# Minibinder interface with an Orbaceae helix-turn-helix protein

An arginine on a strand of the target, close to two leucines, gives this site its character: a positive charge beside a hydrophobic patch. The target is a helix-turn-helix domain-containing protein from Orbaceae, possibly a single domain of it, and the binder is a helical protein of 93 residues. All structures and outcomes here are computed predictions that no experiment has verified.

Target sequence: MINDESNISRLITMSELQEMTQLCRNTLMSLADKGEFHVYKLGKRRIAFKLEEIEDWLTRCKVKLS

Starting binder: QPYSKEEERRLLREFRKLLRKLSKKELEEMADLIDEIEPGGSPYDVAEKVAKELRKRGFKKAAEVLEEFRKNYPEEAWKIFVQALMQVIVAKQ

Predicted structure:
């Protein structure tokens, strides 16, 4: 069987996400609570985000006009 | 990073194969210990210390994965190993 793991998204940290977006933790957590992307818990305290989901969210942001 | 994108993908697959043999609890214990120890050492030092602590806590299979990393892979692959660890934990959720 072809390795189904070829579709696994790279994971990024909260710090990396804050750097990418220039948004604070509370704002990013609120966006995740609204369903824009998911928070993945990796043990007791570590969290991560799927880069693919973040890029999809950012693409949606680029097409929005105020 | 010293690896091409193709070499990185191959290493990710290799590391995921090693890590998928472990339970979610073992993987999460490994990740937690890496977070506690990593600021203070080189990748090989971190791998050794985490493996010793895993053995002390009874997680022998998880310790063996880190010992295999230290024996068979260069230190430069450590970030790829940690990425694979995170990917496997997410996949088991």
């Amino acid at each position: 069987m072809i390795n189904d793991e070829s579709n696994i998204s790279r994971l990024i940290t909260m710090s990396e996400l804050q750097e990418m977006t220039q948004l604070c933790r509370n704002t990013l957590m609120s966006l995740a609570d609204k369903g824009e992307f998911h928070v993945y818990k990796l043990g007791k305290r570590r969290i991560a985000f799927k880069l693919e989901e973040i890029e999809d969210w950012l693409t949606r942001c680029k097409v929005k006009l105020s | 990073q010293p690896y091409s994108k193709e070499e990185e993908r191959r290493l990710l697959r290799e590391f995921r194969k090693l890590l998928r043999k472990l339970s979610k609890k073992e993987l999460e214990e490994m990740a937690d210990l890496i977070d506690e120890i990593e600021p203070g050492g080189s990748p090989y030092d971190v791998a050794e210390k985490v493996a010793k602590e895993l053995r002390k806590r009874g997680f022998k299979k998880a310790a063996e994965v880190l010992e295999e990393f230290r024996k068979n892979y260069p230190e430069e692959a450590w970030k790829i190993f940690v990425q694979a660890l995170m990917q496997v934990i997410v996949a088991k959720q």

The arginine is target R46, and the leucines are L11 and L42. At the start, binder helix 2 lies along target G43, K44 and R46, while helix 5 covers the leucines and reaches I8 and Y40. Helix 1 meets the target's N-terminal stretch. Each step mutates the incumbent, the best design so far, and is compared with it.

## Around target L42 and R46

Step 1 is A31L's first appearance, as A31→L + I37→F, and with these substitutions the binder is predicted to bind more strongly. In helix 2, A31 only grazes target L42 and R46, whereas leucine rests against both, plausibly filling space beside L42 and the arginine's aliphatic stem. Position 37, in the same helix, makes no lasting contact before or after. The contacts point to L31, but neither mutation is tested alone. Both are carried forward.

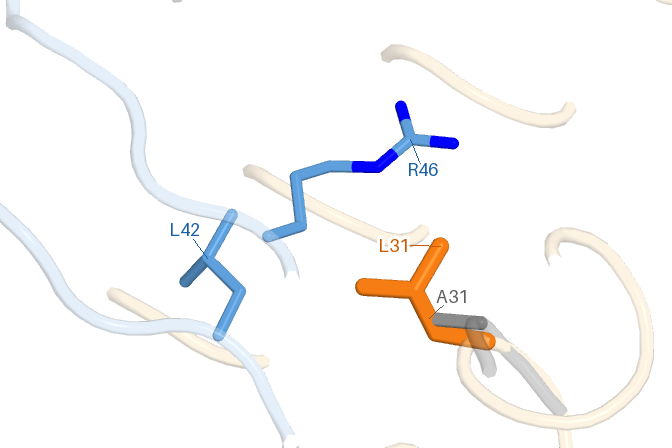
A31→L beside target L42 and R46, with the old side chain in gray, the new one in orange and target residues in blue. The close-ups each come from a single predicted structure, whose polar contacts are dashed; only those that persist from model to model count as bonds in the text.

Step 2, L31→Y + D35→L, is an affinity-neutral change in the model. Tyrosine keeps the contacts with target L42 and R46. Leucine at 35, also in helix 2, still touches R46 but cannot form the aspartate's salt bridge. Binder D32 takes over that pairing and gives up target G43 and K44, while binder R9 reaches target E5 and binder E28 reaches L42. These exchanges may cancel out. The incumbent stays.

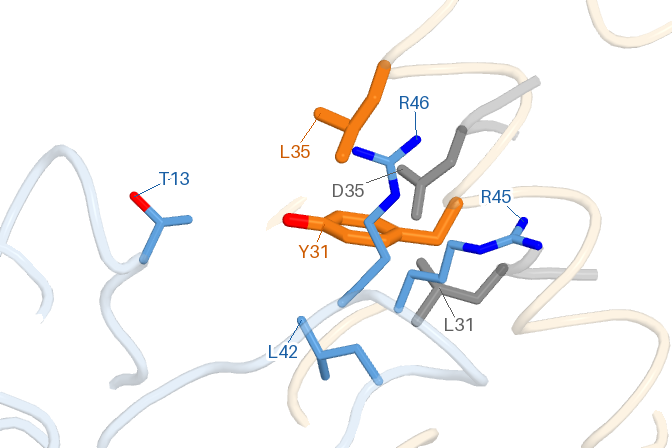
L31→Y + D35→L with target T13, L42, R45 and R46.

In step 3, the predicted binding of E8→Q + D35→E falls far short of the incumbent's. Binder E8, in helix 1, had a salt bridge to target R10, and D35 had one to R46. Glutamine removes the first charge, and glutamate holds the second farther from the backbone. The variant cannot be placed reliably on the target, so there are no new contacts to show which mutation matters. Neither is kept.

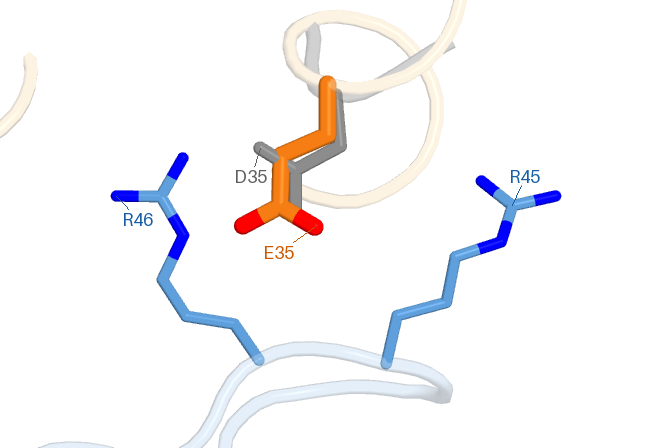
D35→E near target R45 and R46, with the variant laid onto the incumbent's pose.

Introduced in step 4, D32→E is a large predicted setback. From helix 2, the aspartate lies against target G43 and K44 and hydrogen-bonds to the K44 backbone. Glutamate retains only the K44 contact, and binder E28 and M86 lose touch with target G43 and R46, respectively. The charge is unchanged, so the extra methylene probably fits poorly against this loop. D32 stays.

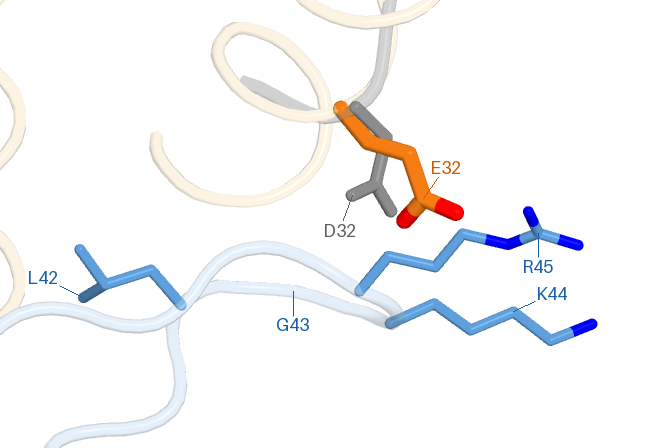
D32→E with target L42, G43, K44 and R45.

For step 5, R16→V + E28→Y, the computed affinity declines from the incumbent's. Binder R16, in helix 1, forms a salt bridge with target E5 and leans on I8, whereas the short, uncharged valine merely brushes I8. In helix 2, tyrosine keeps E28's contact with target G43 and adds L42. Losing the arginine is the likelier cost, though the pair is not separated. Both are dropped.

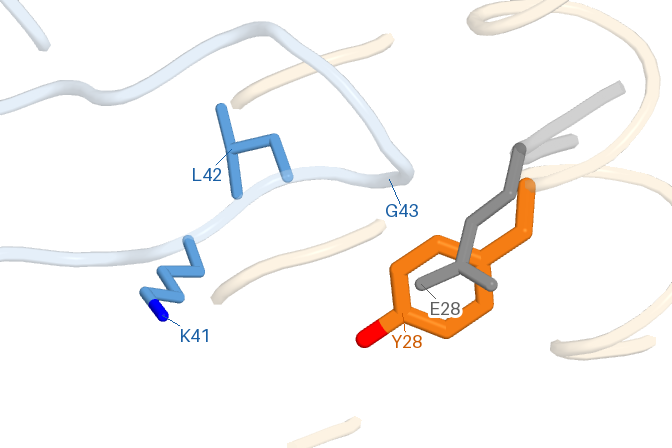
E28→Y with target K41, L42 and G43.

With the incumbent as the baseline, step 6, E28→W + M86→V, sharply lowers predicted affinity. Binder E28 sat against target G43, and M86 reached from helix 5 to L11, L42 and R46. The variant has no dependable modelled position. Valine may be too short to span the leucines, or tryptophan too bulky beside the loop. The incumbent is unchanged.

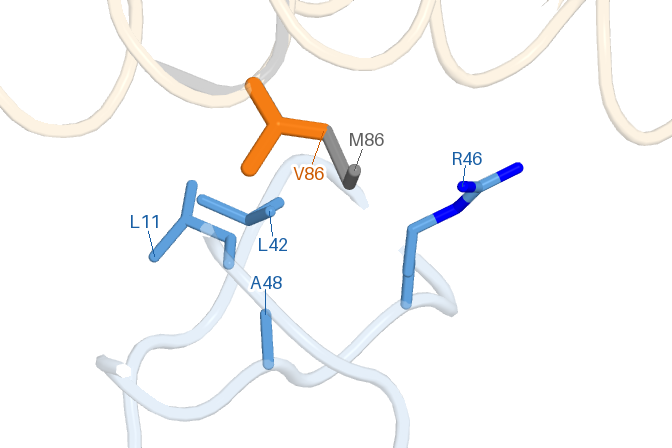
M86→V, laid onto the incumbent's pose, among target L11, L42, R46 and A48.

Bearing D35→E + M86→K in step 7, the binder is expected to bind much less strongly. Again the model finds no trustworthy arrangement. Lysine has roughly methionine's reach, but would put a positive charge between the target's leucines and next to R46. That is a plausible penalty, although D35→E, which alters a salt-bridge partner of R46, also featured in step 3 and could contribute. Both are discarded.

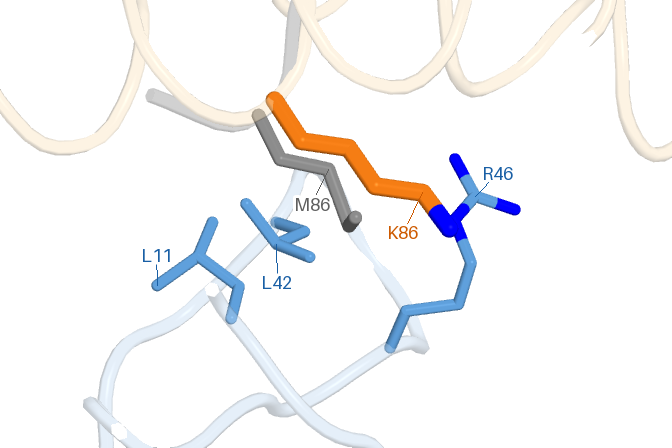
M86→K with target L11, L42 and R46.

## The periphery and the target's N-terminal stretch

Step 8, K24→L, is predicted to enhance affinity. Neither lysine nor leucine at this helix 2 position holds a contact with the target, so the interface does not explain the gain. An effect on the binder's own fold is possible. L24 joins the incumbent.

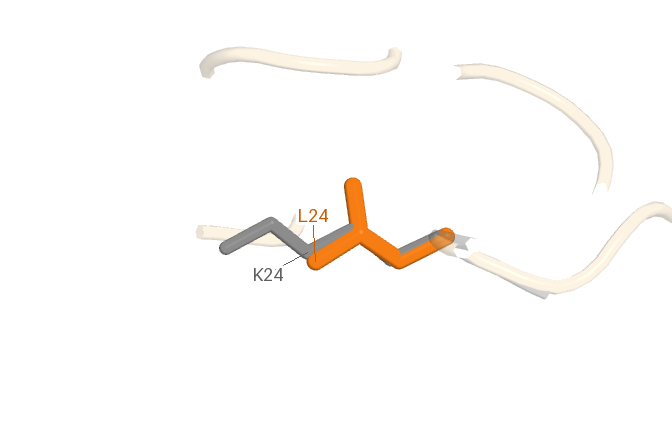
K24→L, with no target residue near enough to draw.

In step 9, the modelled binding of R57→K parallels the incumbent's. This helix 3 position is away from the target with either side chain, and the positive charge is conserved, so little change makes sense. R57 is retained.

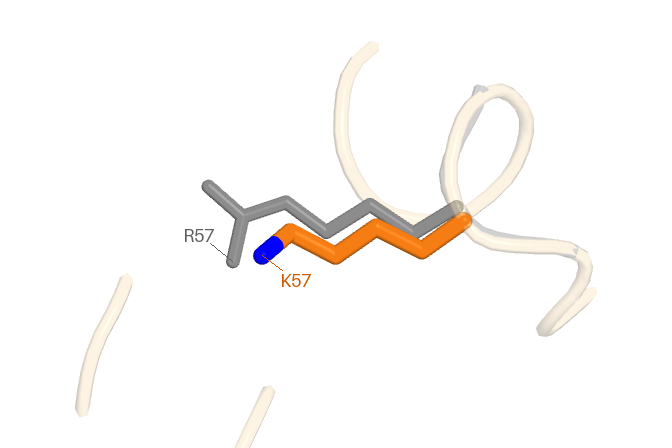
R57→K, with no target residue within drawing range.

Step 10, Q87→S, is a major setback for predicted binding. Glutamine extends from helix 5 to lie against target I8. Serine loses that contact and only skims target S9 and L11, which suggests that the position needs reach. The salt bridge that binder R13 makes with target E5 in the incumbent also disappears. Q87 stays.

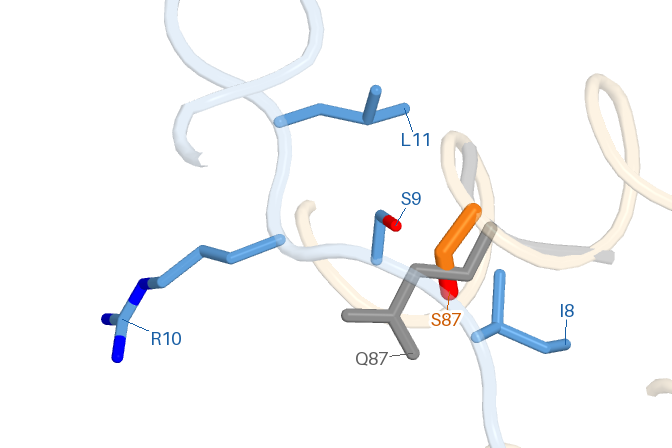
Q87→S beside target I8, S9, R10 and L11.

For step 11, K17→R + L18→M, computed affinity shows no real departure from the incumbent's. Both are conservative mutations in helix 1, and neither position engages the target before or after. Binder R13 again loses its bridge to target E5, this time without evident cost, so that loss alone is unlikely to explain step 10. The pair is not adopted.

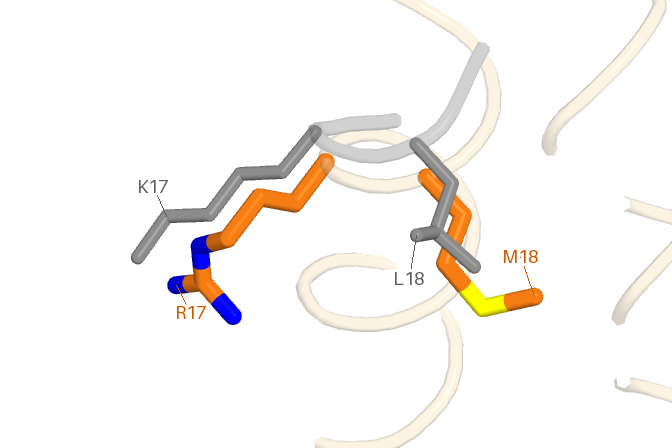
K17→R + L18→M, with no target residue close enough to show.

## The basic patch and the backbone at target L11

Measured against the incumbent in the model, step 12, R13→Y + L31→W, lowers affinity. Tyrosine in helix 1 trades the salt bridge with target E5 for contact with D4. Tryptophan still meets target L42 and R46 and adds a hydrogen bond to the L42 backbone. Binder D35 gains contacts with target R45 and R46, binder D32 gains a backbone hydrogen bond with R45, and binder M86 loses R46. The large ring may shift its neighbours, but the contacts give no clear cause for the decline. Neither mutation is kept.

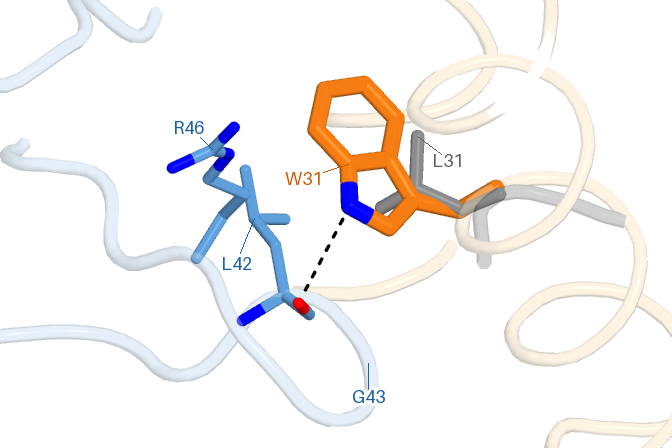
L31→W with target L42, G43 and R46.

With S42→P + V82→E in step 13, the binder is predicted to bind more strongly. In helix 5, V82 hardly reaches target R46, while glutamate lies along it and forms a salt bridge. Binder E38 also pairs with target R45, and binder Q87 adds a contact with L11. Binder position 42 is in a loop and stays off the target, though proline could stiffen that loop. Better charge matching is a reasonable explanation, but the two mutations share the credit. Both enter the incumbent.

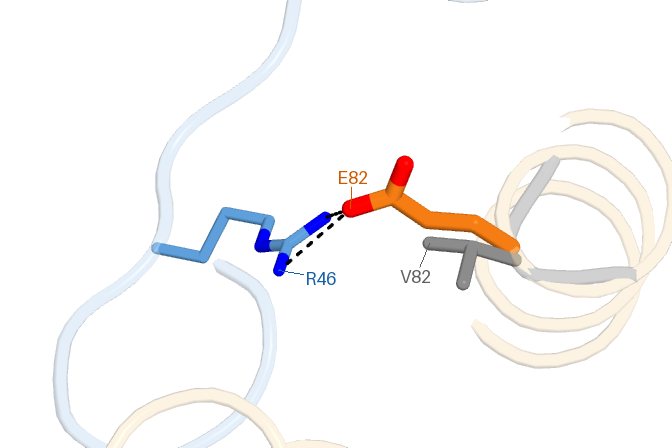
V82→E beside target R46.

Step 14, Q83→L + M86→W, is a strongly affinity-reducing change in the model. From helix 5, Q83 lies against target R10 and L11 and hydrogen-bonds to the L11 backbone. Leucine cannot make that bond and loses both contacts. Tryptophan at 86 keeps target L42 but loses L11. The binder's E38 and E82 salt bridges and its Q87 contact with L11 also go, suggesting a wider disturbance of the fit. The incumbent stands.

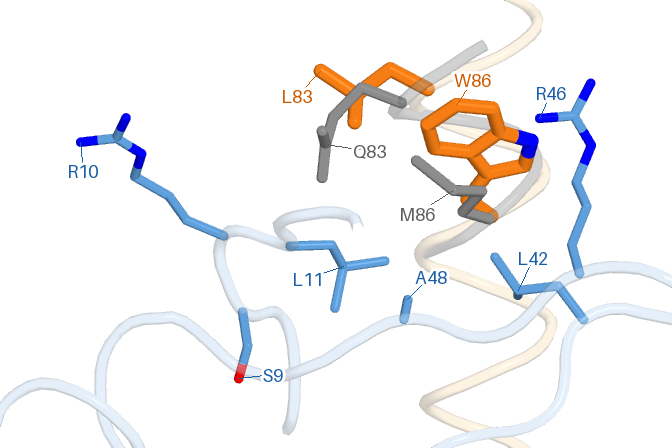
Q83→L + M86→W with target S9, R10, L11, L42, R46 and A48.

In step 15, E82→Q + Q83→L underperforms the incumbent in predicted binding. Glutamine at 82 offers target R46 a hydrogen bond in place of a salt bridge, and L83 again disengages from R10 and L11. Binder D35 gains packing against R46, but binder E38 loses target R45. The decline is smaller than in step 14, hinting that W86 added to the cost there. Both mutations are dropped.

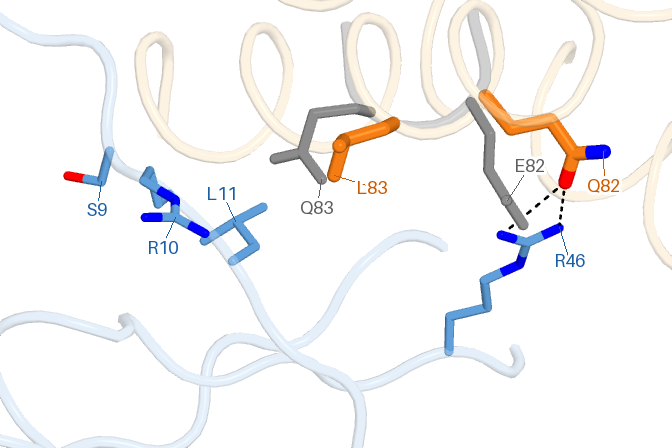
E82→Q + Q83→L with target S9, R10, L11 and R46.

Introduced in step 16, D35→Y + Q83→V is a severe setback for computed binding. Tyrosine touches target R46 but lacks D35's salt bridge to it and backbone hydrogen bond with R45. Valine at 83, like leucine, loses hold of the target. Binder L31 loses R46, and the E38 and E82 salt bridges break. New contacts from binder R20 to target D4 and binder V90 to target K50 apparently do not compensate. Neither mutation is kept.

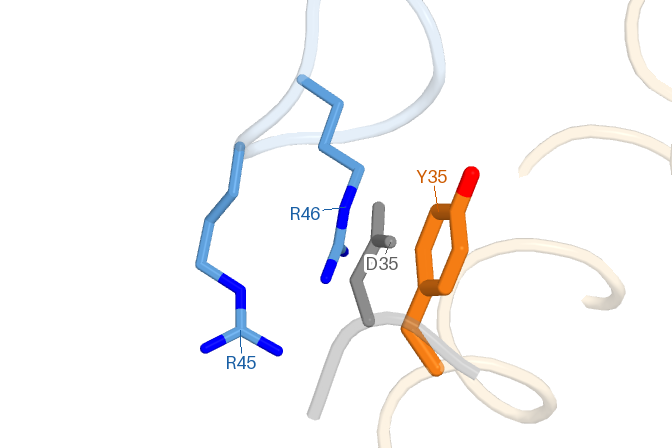
D35→Y with target R45 and R46.

## The interface as a whole

The best design comes from step 13 and carries K24→L + A31→L + I37→F + S42→P + V82→E. It is predicted to bind far better than the starting binder, with a confidently modelled interface.

Final binder: QPYSKEEERRLLREFRKLLRKLSLKELEEMLDLIDEFEPGGPPYDVAEKVAKELRKRGFKKAAEVLEEFRKNYPEEAWKIFEQALMQVIVAKQ

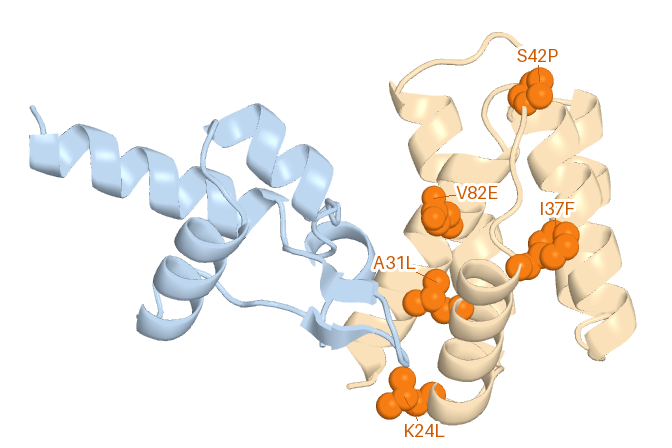
The final complex, with the target in pale blue, the binder in pale orange and side chains that differ from the start as orange spheres.

The predictions favor acidic side chains around the target's arginines: binder D35 and E82 at R46, and E38 at R45. Leucine at 35 is tolerated in a variant where D32 takes over the salt bridge, while designs with glutamate or tyrosine there fare badly. Toward target E5, the favored design presents binder R16 and R20.

Over target L11, L42 and Y40, the model favors a hydrophobic surface made of binder L31, M86, I89 and V90. Aromatics at 31 bring no net gain in the pairs tried. Variants with valine, lysine or tryptophan at 86 all fall well behind, although each carries a second mutation.

At the edges, the predictions favor polar side chains of suitable length. Binder D32 and Q83 hydrogen-bond to the target backbone at K44 and L11, binder Q93 also bonds to the K41 backbone, and binder Q87 reaches I8 and L11. The clearest things to avoid are lengthening D32 to glutamate and shortening Q87 to serine, each tested alone. Hydrophobic replacements for Q83 also look unfavorable, since every variant carrying one loses the L11 hydrogen bond and is predicted to bind less well.